# Side-chain replacements in a nanobody against a DUF7343 domain-containing protein

Target, the DUF7343 domain-containing protein: MKTYYAPGNGNGRENTAVVLKTLKPEERSIVNVLDAHGGTYLQKYITREAGLSRLKTHRMVAALSERGIVQVEKYGNTNQVKLAKWFHDGMHQP

Starting nanobody: QVQLQESGGGLVQAGGSLRLSCAASGNTSGLYLMGWYRQAPGKEREFVAAIFRTGETAYADSVKGRFTISRDNAKNTVYLQMNSLKPEDTAVYYCASLNNGYWGQGTQVTVSS

The two are predicted to dock like this:
């Protein structure tokens, strides 16, 4: 008898919960701000809403990007920061 | 694409140790978050441990302090050192890439009392 599981079935929410436990408080604040804006926001506004310094926001966004939690794209004189799809989808799964 | 191959499973006495390996091959550049799940007969698959390629780890409460996940990025290999094994650790252990949904075929771990 075979047990059939689709890749990712039943794991998305659990995987996201795992990742959330690994975040520093400041990284968690950035993720929360991104999520409140549909998963994509400008770094200059993240700085304001997370209540962090520009330098700390830059460092934390870079750390999240290295871990594959966010994607960063240059946008004028700031960066556009987007939650990775695998992570963002898991934040909103039942 | 990516293939994940587990090894190191087997039969061990309670209190014993076992080390699982998971070798990744193919296009491994996107394997940011690797980990282990396990499934006992008749039960739901459950999270065991995960490690980012940058070294951060997470563990299920039931294995914390007994299991250690580690990673050799140069070899594209993830390890699970399992100490102080209990009969309730008996399961098929699956290696997975949590961020892209790749799974190994599993390796059986059986802990006898």
């Amino acid at each position: 008898m075979k047990t059939y599981y689709a890749p990712g079935n039943g794991n998305g929410r659990e995987n996201t919960a795992v990742v959330l436990k690994t975040l520093k408080p400041e990284e968690r604040s950035i993720v929360n701000v991104l999520d409140a804006h549909g998963g994509t926001y400008l770094q200059k506004y993240i700085t304001r809403e997370a209540g962090l310094s520009r330098l700390k926001t830059h460092r934390m966004v870079a750390a999240l990007s290295e871990r594959g939690i966010v994607q960063v794209e240059k946008y004028g004189n700031t960066n556009q920061v987007k939650l990775a799809k695998w992570f963002h989808d898991g934040m909103h799964q039942p | 694409q990516v293939q994940l191959q587990e090894s190191g499973g087997g039969l061990v006495q309670a209190g014993g140790s076992l080390r699982l390996s998971c070798a990744a091959s193919g296009n491994t550049s996107g394997l940011y978050l690797m980990g282990w799940y396990r499934q006992a007969p008749g039960k739901e698959r459950e999270f065991v441990a995960a490690i980012f390629r940058t070294g951060e780890t997470a563990y299920a409460d039931s294995v914390k302090g007994r299991f250690t996940i580690s990673r050799d990025n140069a070899k594209n290999t993830v390890y699970l050192q399992m100490n102080s094994l209990k009969p309730e650790d008996t399961a098929v252990y699956y290696c997975a890439s949590l961020n892209n949904g790749y799974w190994g075929q599993g390796t059986q771990v059986t802990v006898s009392s």

The site spans helical target residues, including Asn15, Val18, Val19, Thr22, Glu66, Arg67 and Trp86, and nearby loops. Numbering is sequential along each chain, without an antibody scheme. All structures and effects come from prediction, and none is confirmed by experiment. Each round modifies the working design, the best so far.

## CDR2 and the target's Arg67 and Thr22

Round 1 is Glu56Asn. The binder's Glu56 lies against the target's Arg67 and forms a salt bridge with it. The replacement loosens the predicted grip. No reliable pose emerges, plausibly because a neutral amide cannot supply the charge pairing.

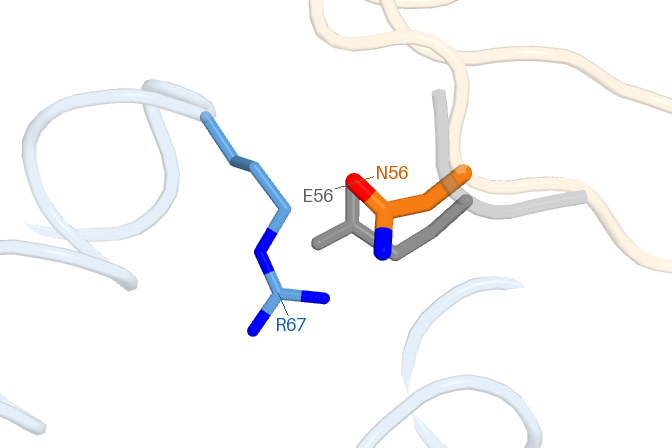
Glu56Asn beside Arg67, with the old side chain gray, the new one orange and target residues blue. These views use one predicted model apiece and draw its polar contacts as dashes; the discussion ignores those that don't recur across predictions.

Round 2 is Ala58Val, where alanine only grazes the target's Val18 and Thr22. Set against the working design, the variant is an equivalent binder in prediction and is not kept. Valine reaches Thr22, but the binder's Glu56 loses its packing against Arg67, perhaps cancelling the gain.

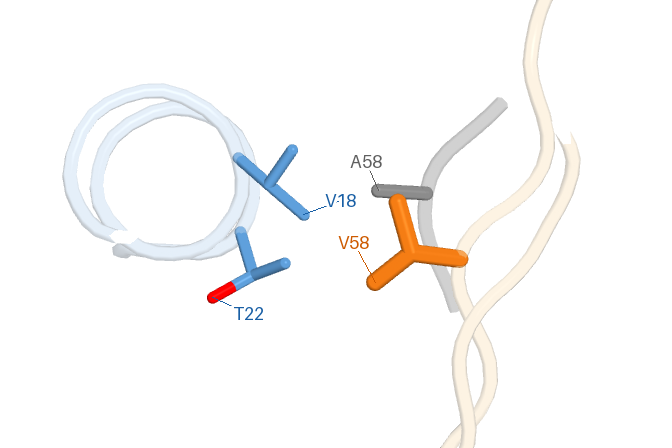
Ala58Val with the target's Val18 and Thr22.

## CDR3 and CDR1 across the site

Round 3 is Leu98Asn. This CDR3 leucine rests against the target's Asn15 and hydrogen-bonds to it through the backbone. The computed verdict is destabilizing for binding. The pose is uncertain; since asparagine offers the same backbone, the missing nonpolar side chain is the likelier cause.

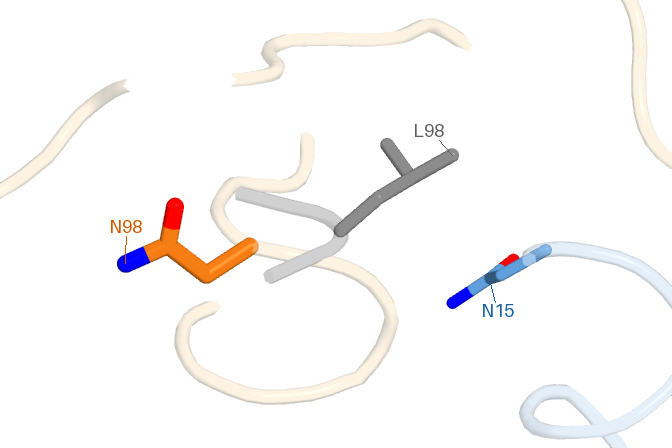
Leu98Asn, overlaid on the earlier pose, near the target's Asn15.

Round 4 is Tyr32Ile + Ala50Glu. Tyr32 in CDR1 covers the target's Arg67 and Gly68, while Ala50 in CDR2 skims Val18. Predicted binding strength shrinks sharply, and no dependable pose remains. A charge beside nonpolar Val18 could be costly, but this pair cannot assign blame.

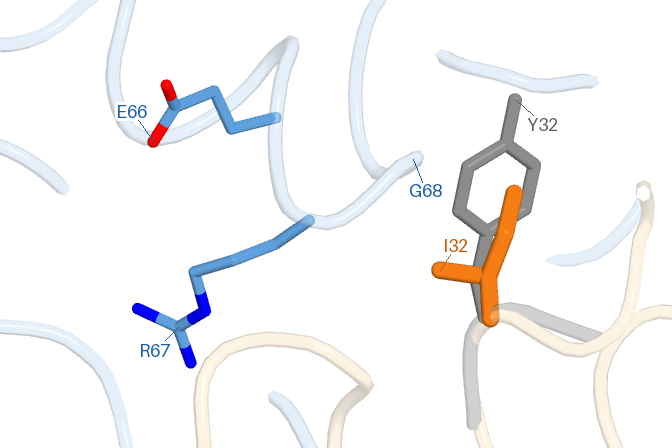
Tyr32Ile, overlaid on the earlier pose, with the target's Glu66, Arg67 and Gly68.

Round 5 is Leu33Ile, at a CDR1 position touching the target's Trp86. The modelled grip tightens, and this becomes the working design. Isoleucine keeps the Trp86 contact, while the binder's Phe52 loses the target's Ile69 and its Thr54 loses Arg67. The contacts do not explain the gain.

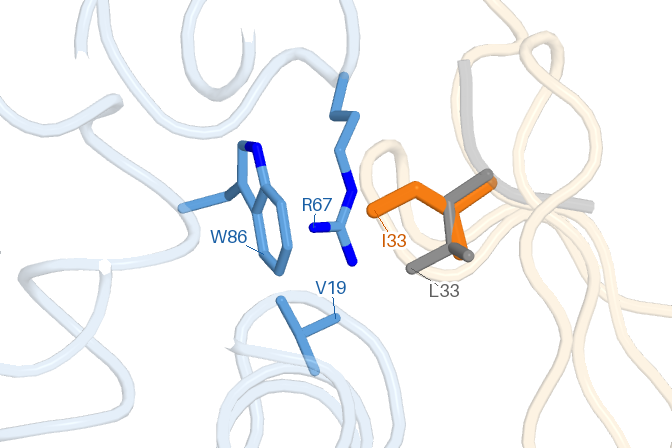
Leu33Ile with the target's Val19, Arg67 and Trp86.

## Around the target's Trp86, Gly68 and Asn15

Round 6 is Asn99Thr. The CDR3 asparagine also leans on the target's Trp86. The variant is a weaker predicted binder than the working design. Its placement is uncertain; threonine branches next to the backbone and may fit the indole ring less well.

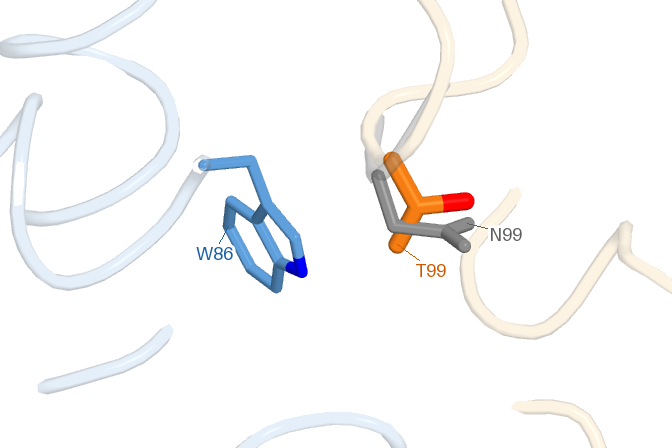
Asn99Thr beside the target's Trp86.

Round 7 is Tyr32Gln, replacing the ring that covers the target's Arg67 and Gly68. The change is computed to be neutral for binding, and Tyr32 stays. Glutamine only brushes Gly68, while the binder's Trp103 picks up contact with the target's Pro7. The aromatic ring seems dispensable.

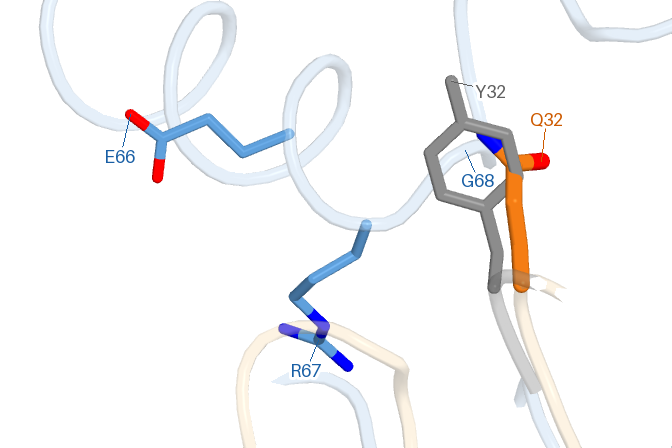
Tyr32Gln with the target's Glu66, Arg67 and Gly68.

Round 8 is Asn99Gly, removing the side chain that meets the target's Trp86. Predicted binding strength falls steeply. The model finds no convincing pose, perhaps because glycine both gives up that contact and makes CDR3 more flexible.

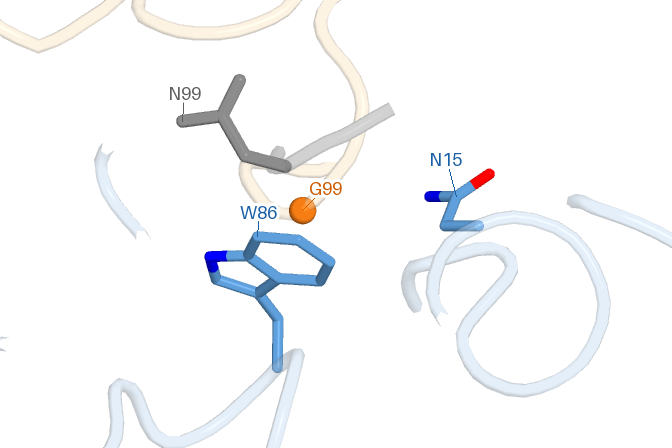
Asn99Gly with the target's Asn15 and Trp86.

Round 9 is Leu98Ile, at the residue whose backbone bonds to the target's Asn15. The modelled grip loosens greatly, with no trustworthy pose. Both asparagine and an equally nonpolar isomer fall short here, suggesting that leucine's shape matters along with its hydrophobicity.

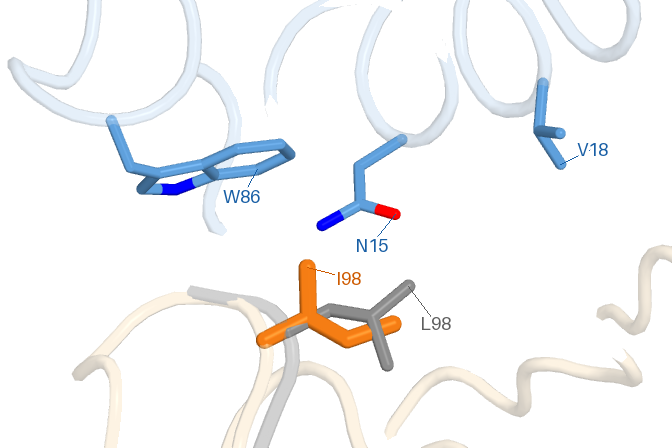
Leu98Ile with the target's Asn15, Val18 and Trp86.

## The CDR2 face and its flanks

Round 10 is Phe52Ile. The phenylalanine spans the target's Val19, Thr22 and Arg67. The variant is a much weaker binder in prediction and has no settled pose. A smaller, branched side chain probably cannot bridge these residues as a flat ring does.

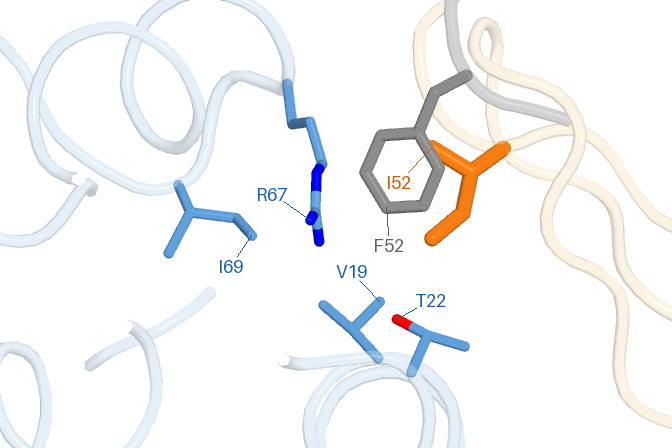
Phe52Ile with the target's Val19, Thr22, Arg67 and Ile69.

Round 11 is Glu56Asp + Tyr102Phe. In the working design, Glu56 now touches the target's Arg67 only lightly, and Tyr102 in CDR3 has no steady contact. The computed effect is neutral, and neither replacement is kept. Aspartate stays marginally near Arg67 and phenylalanine makes no lasting contact. Retaining the charge may be enough at position 56.

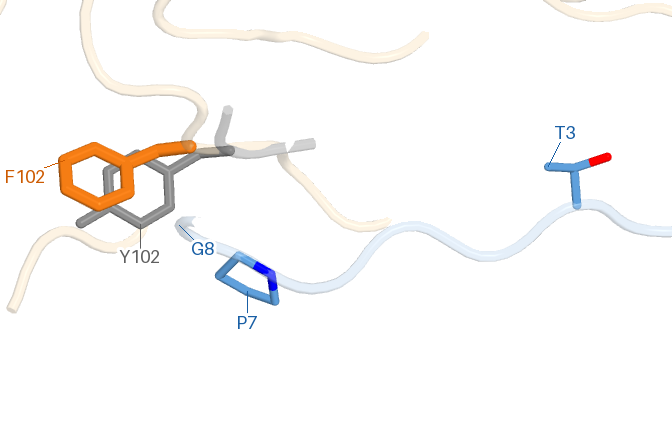
Tyr102Phe with the target's Thr3, Pro7 and Gly8.

Round 12 is Tyr32Ile alone, again replacing the contact with the target's Arg67 and Gly68. Predicted binding strength persists, and the working design is unchanged. Isoleucine holds Gly68 but lets go of Arg67. This points to Ala50Glu as the liability in round 4, although that round had leucine at position 33.

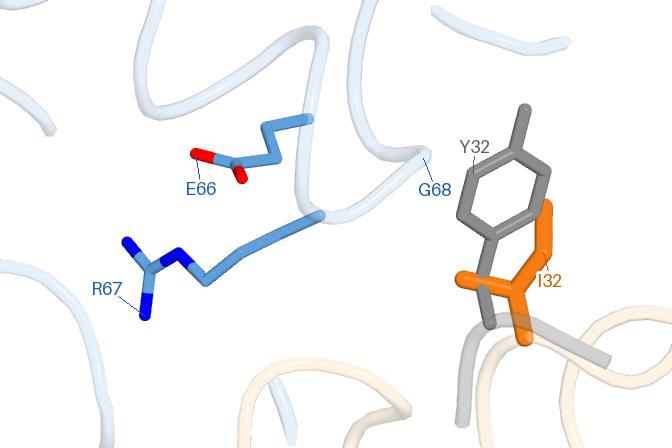
Tyr32Ile with the target's Glu66, Arg67 and Gly68.

Round 13 is Glu56Tyr + Asn99Pro, at residues that graze the target's Arg67 and contact its Trp86, respectively. The predicted grip slackens greatly, leaving no credible pose. Tyrosine removes a charge and proline constrains the CDR3 backbone; either or both could be responsible.

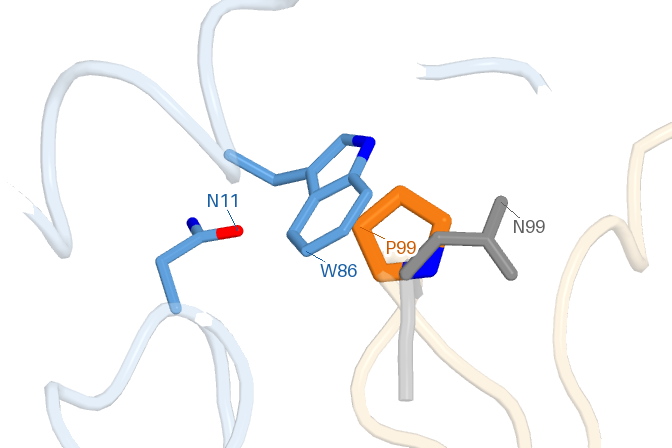
Asn99Pro, overlaid on the earlier pose, with the target's Asn11 and Trp86.

Round 14 is Tyr32Gln + Phe52Met. Both original rings touch the target's Arg67, with Tyr32 also on Gly68 and Phe52 on Val19 and Thr22. The variant is a far weaker modelled binder, and its pose is unresolved. Tyr32Gln alone was neutral, which implicates Phe52Met: a flexible chain seems a poor substitute for the ring.

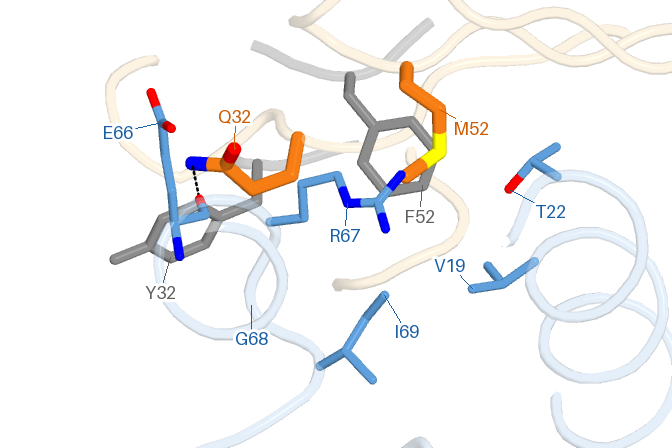
Phe52Met + Tyr32Gln with the target's Val19, Thr22, Glu66, Arg67, Gly68 and Ile69.

## The target's Trp86 and the Val18 to Thr22 patch

Round 15 is Asn99Trp, at the CDR3 contact with the target's Trp86. The computed verdict is strongly destabilizing. No reliable pose appears. Two indoles might stack in principle, but this position may lack the room.

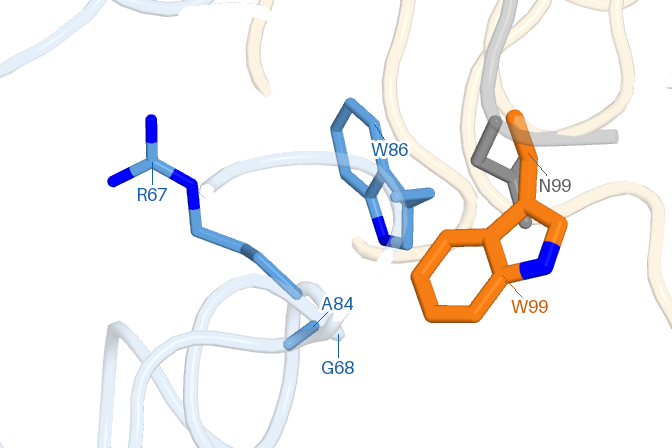
Asn99Trp with the target's Arg67, Gly68, Ala84 and Trp86.

Round 16 is Asn99Glu + Tyr102Thr. Asn99 meets the target's Trp86, while Tyr102 has no regular partner. Predicted binding strength grows, and both replacements enter the working design. Glutamate keeps the Trp86 contact, and threonine has no steady one. Glutamate's methylenes may suit the indole, but the contacts do not account for the gain, and neither replacement is tested alone.

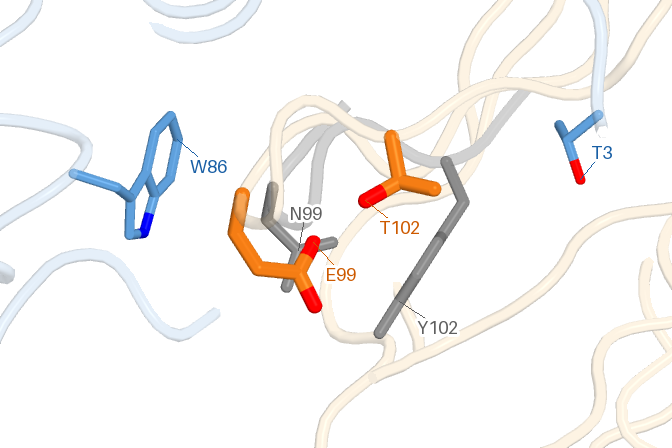
Asn99Glu + Tyr102Thr with the target's Thr3 and Trp86.

Round 17 is Ile33Thr. The isoleucine now sits against the target's Val19 as well as Trp86. The modelled grip loosens drastically, and the pose becomes uncertain. Threonine branches similarly but is smaller and polar, so nonpolar bulk is probably what this spot needs.

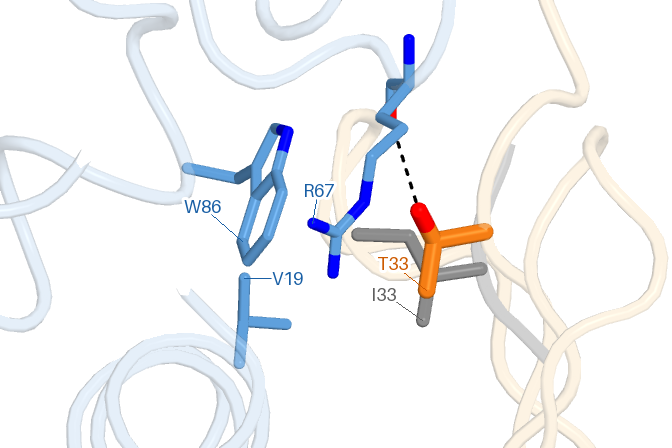
Ile33Thr with the target's Val19, Arg67 and Trp86.

Round 18 is Ala50Leu, where alanine makes only glancing contact with the target's Val18. The variant is a far stronger predicted binder and becomes the working design. Leucine reaches the target's Thr22, while the binder's Leu98 gives up a contact with Val18. Leucine likely fills space that alanine leaves empty, without the charge that glutamate brought in round 4.

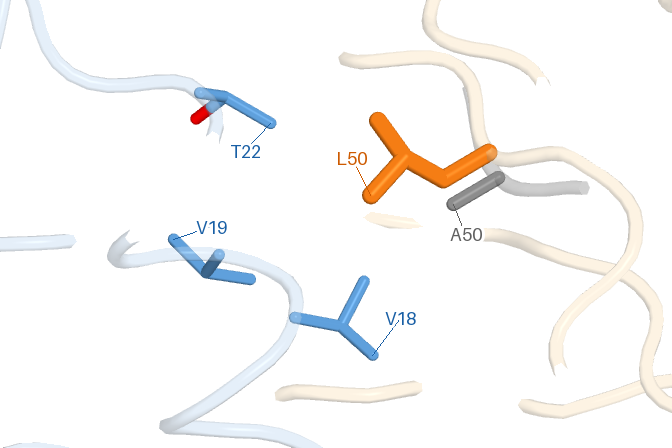
Ala50Leu with the target's Val18, Val19 and Thr22.

## What this target wants from a binder

The best design overall carries Leu33Ile + Ala50Leu + Asn99Glu + Tyr102Thr. Its modelled interface is confident, and its predicted binding is far stronger than the starting nanobody's.

Final sequence: QVQLQESGGGLVQAGGSLRLSCAASGNTSGLYIMGWYRQAPGKEREFVALIFRTGETAYADSVKGRFTISRDNAKNTVYLQMNSLKPEDTAVYYCASLENGTWGQGTQVTVSS

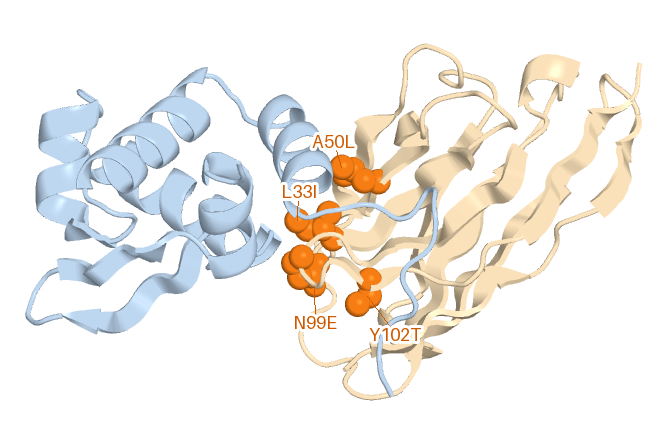
The final complex, with the target pale blue, the binder pale orange and side chains that differ from the start as orange spheres.

The predictions favor a closely fitted nonpolar core. The binder's Ile33 meets the target's Val19 and Trp86, Leu50 meets Thr22, and the Phe52 ring spans Val19, Thr22 and Arg67. In CDR3, they favor leucine at 98, with its backbone bond to Asn15, and a medium-sized polar residue at 99 against Trp86: asparagine, or glutamate as tested alongside Thr102. An acidic residue at 56 suits the target's Arg67.

Framework residues also contribute in the final model, though none is varied. The binder's Tyr37 hydrogen-bonds to the target's Asn15, Arg45 forms a salt bridge with Glu14, Phe47 covers Val18, and Trp103 lies along the loop from Gly8 to Gly10.

Positions 32 and 58 tolerate the single replacements tried, with no predicted gain. The predictions disfavor threonine at 33, loss of the ring at 52, asparagine at 56, asparagine or isoleucine at 98, and glycine, threonine or tryptophan at 99. Glutamate at 50 is probably also best avoided, while tyrosine at 56 and proline at 99 remain suspect only as a pair.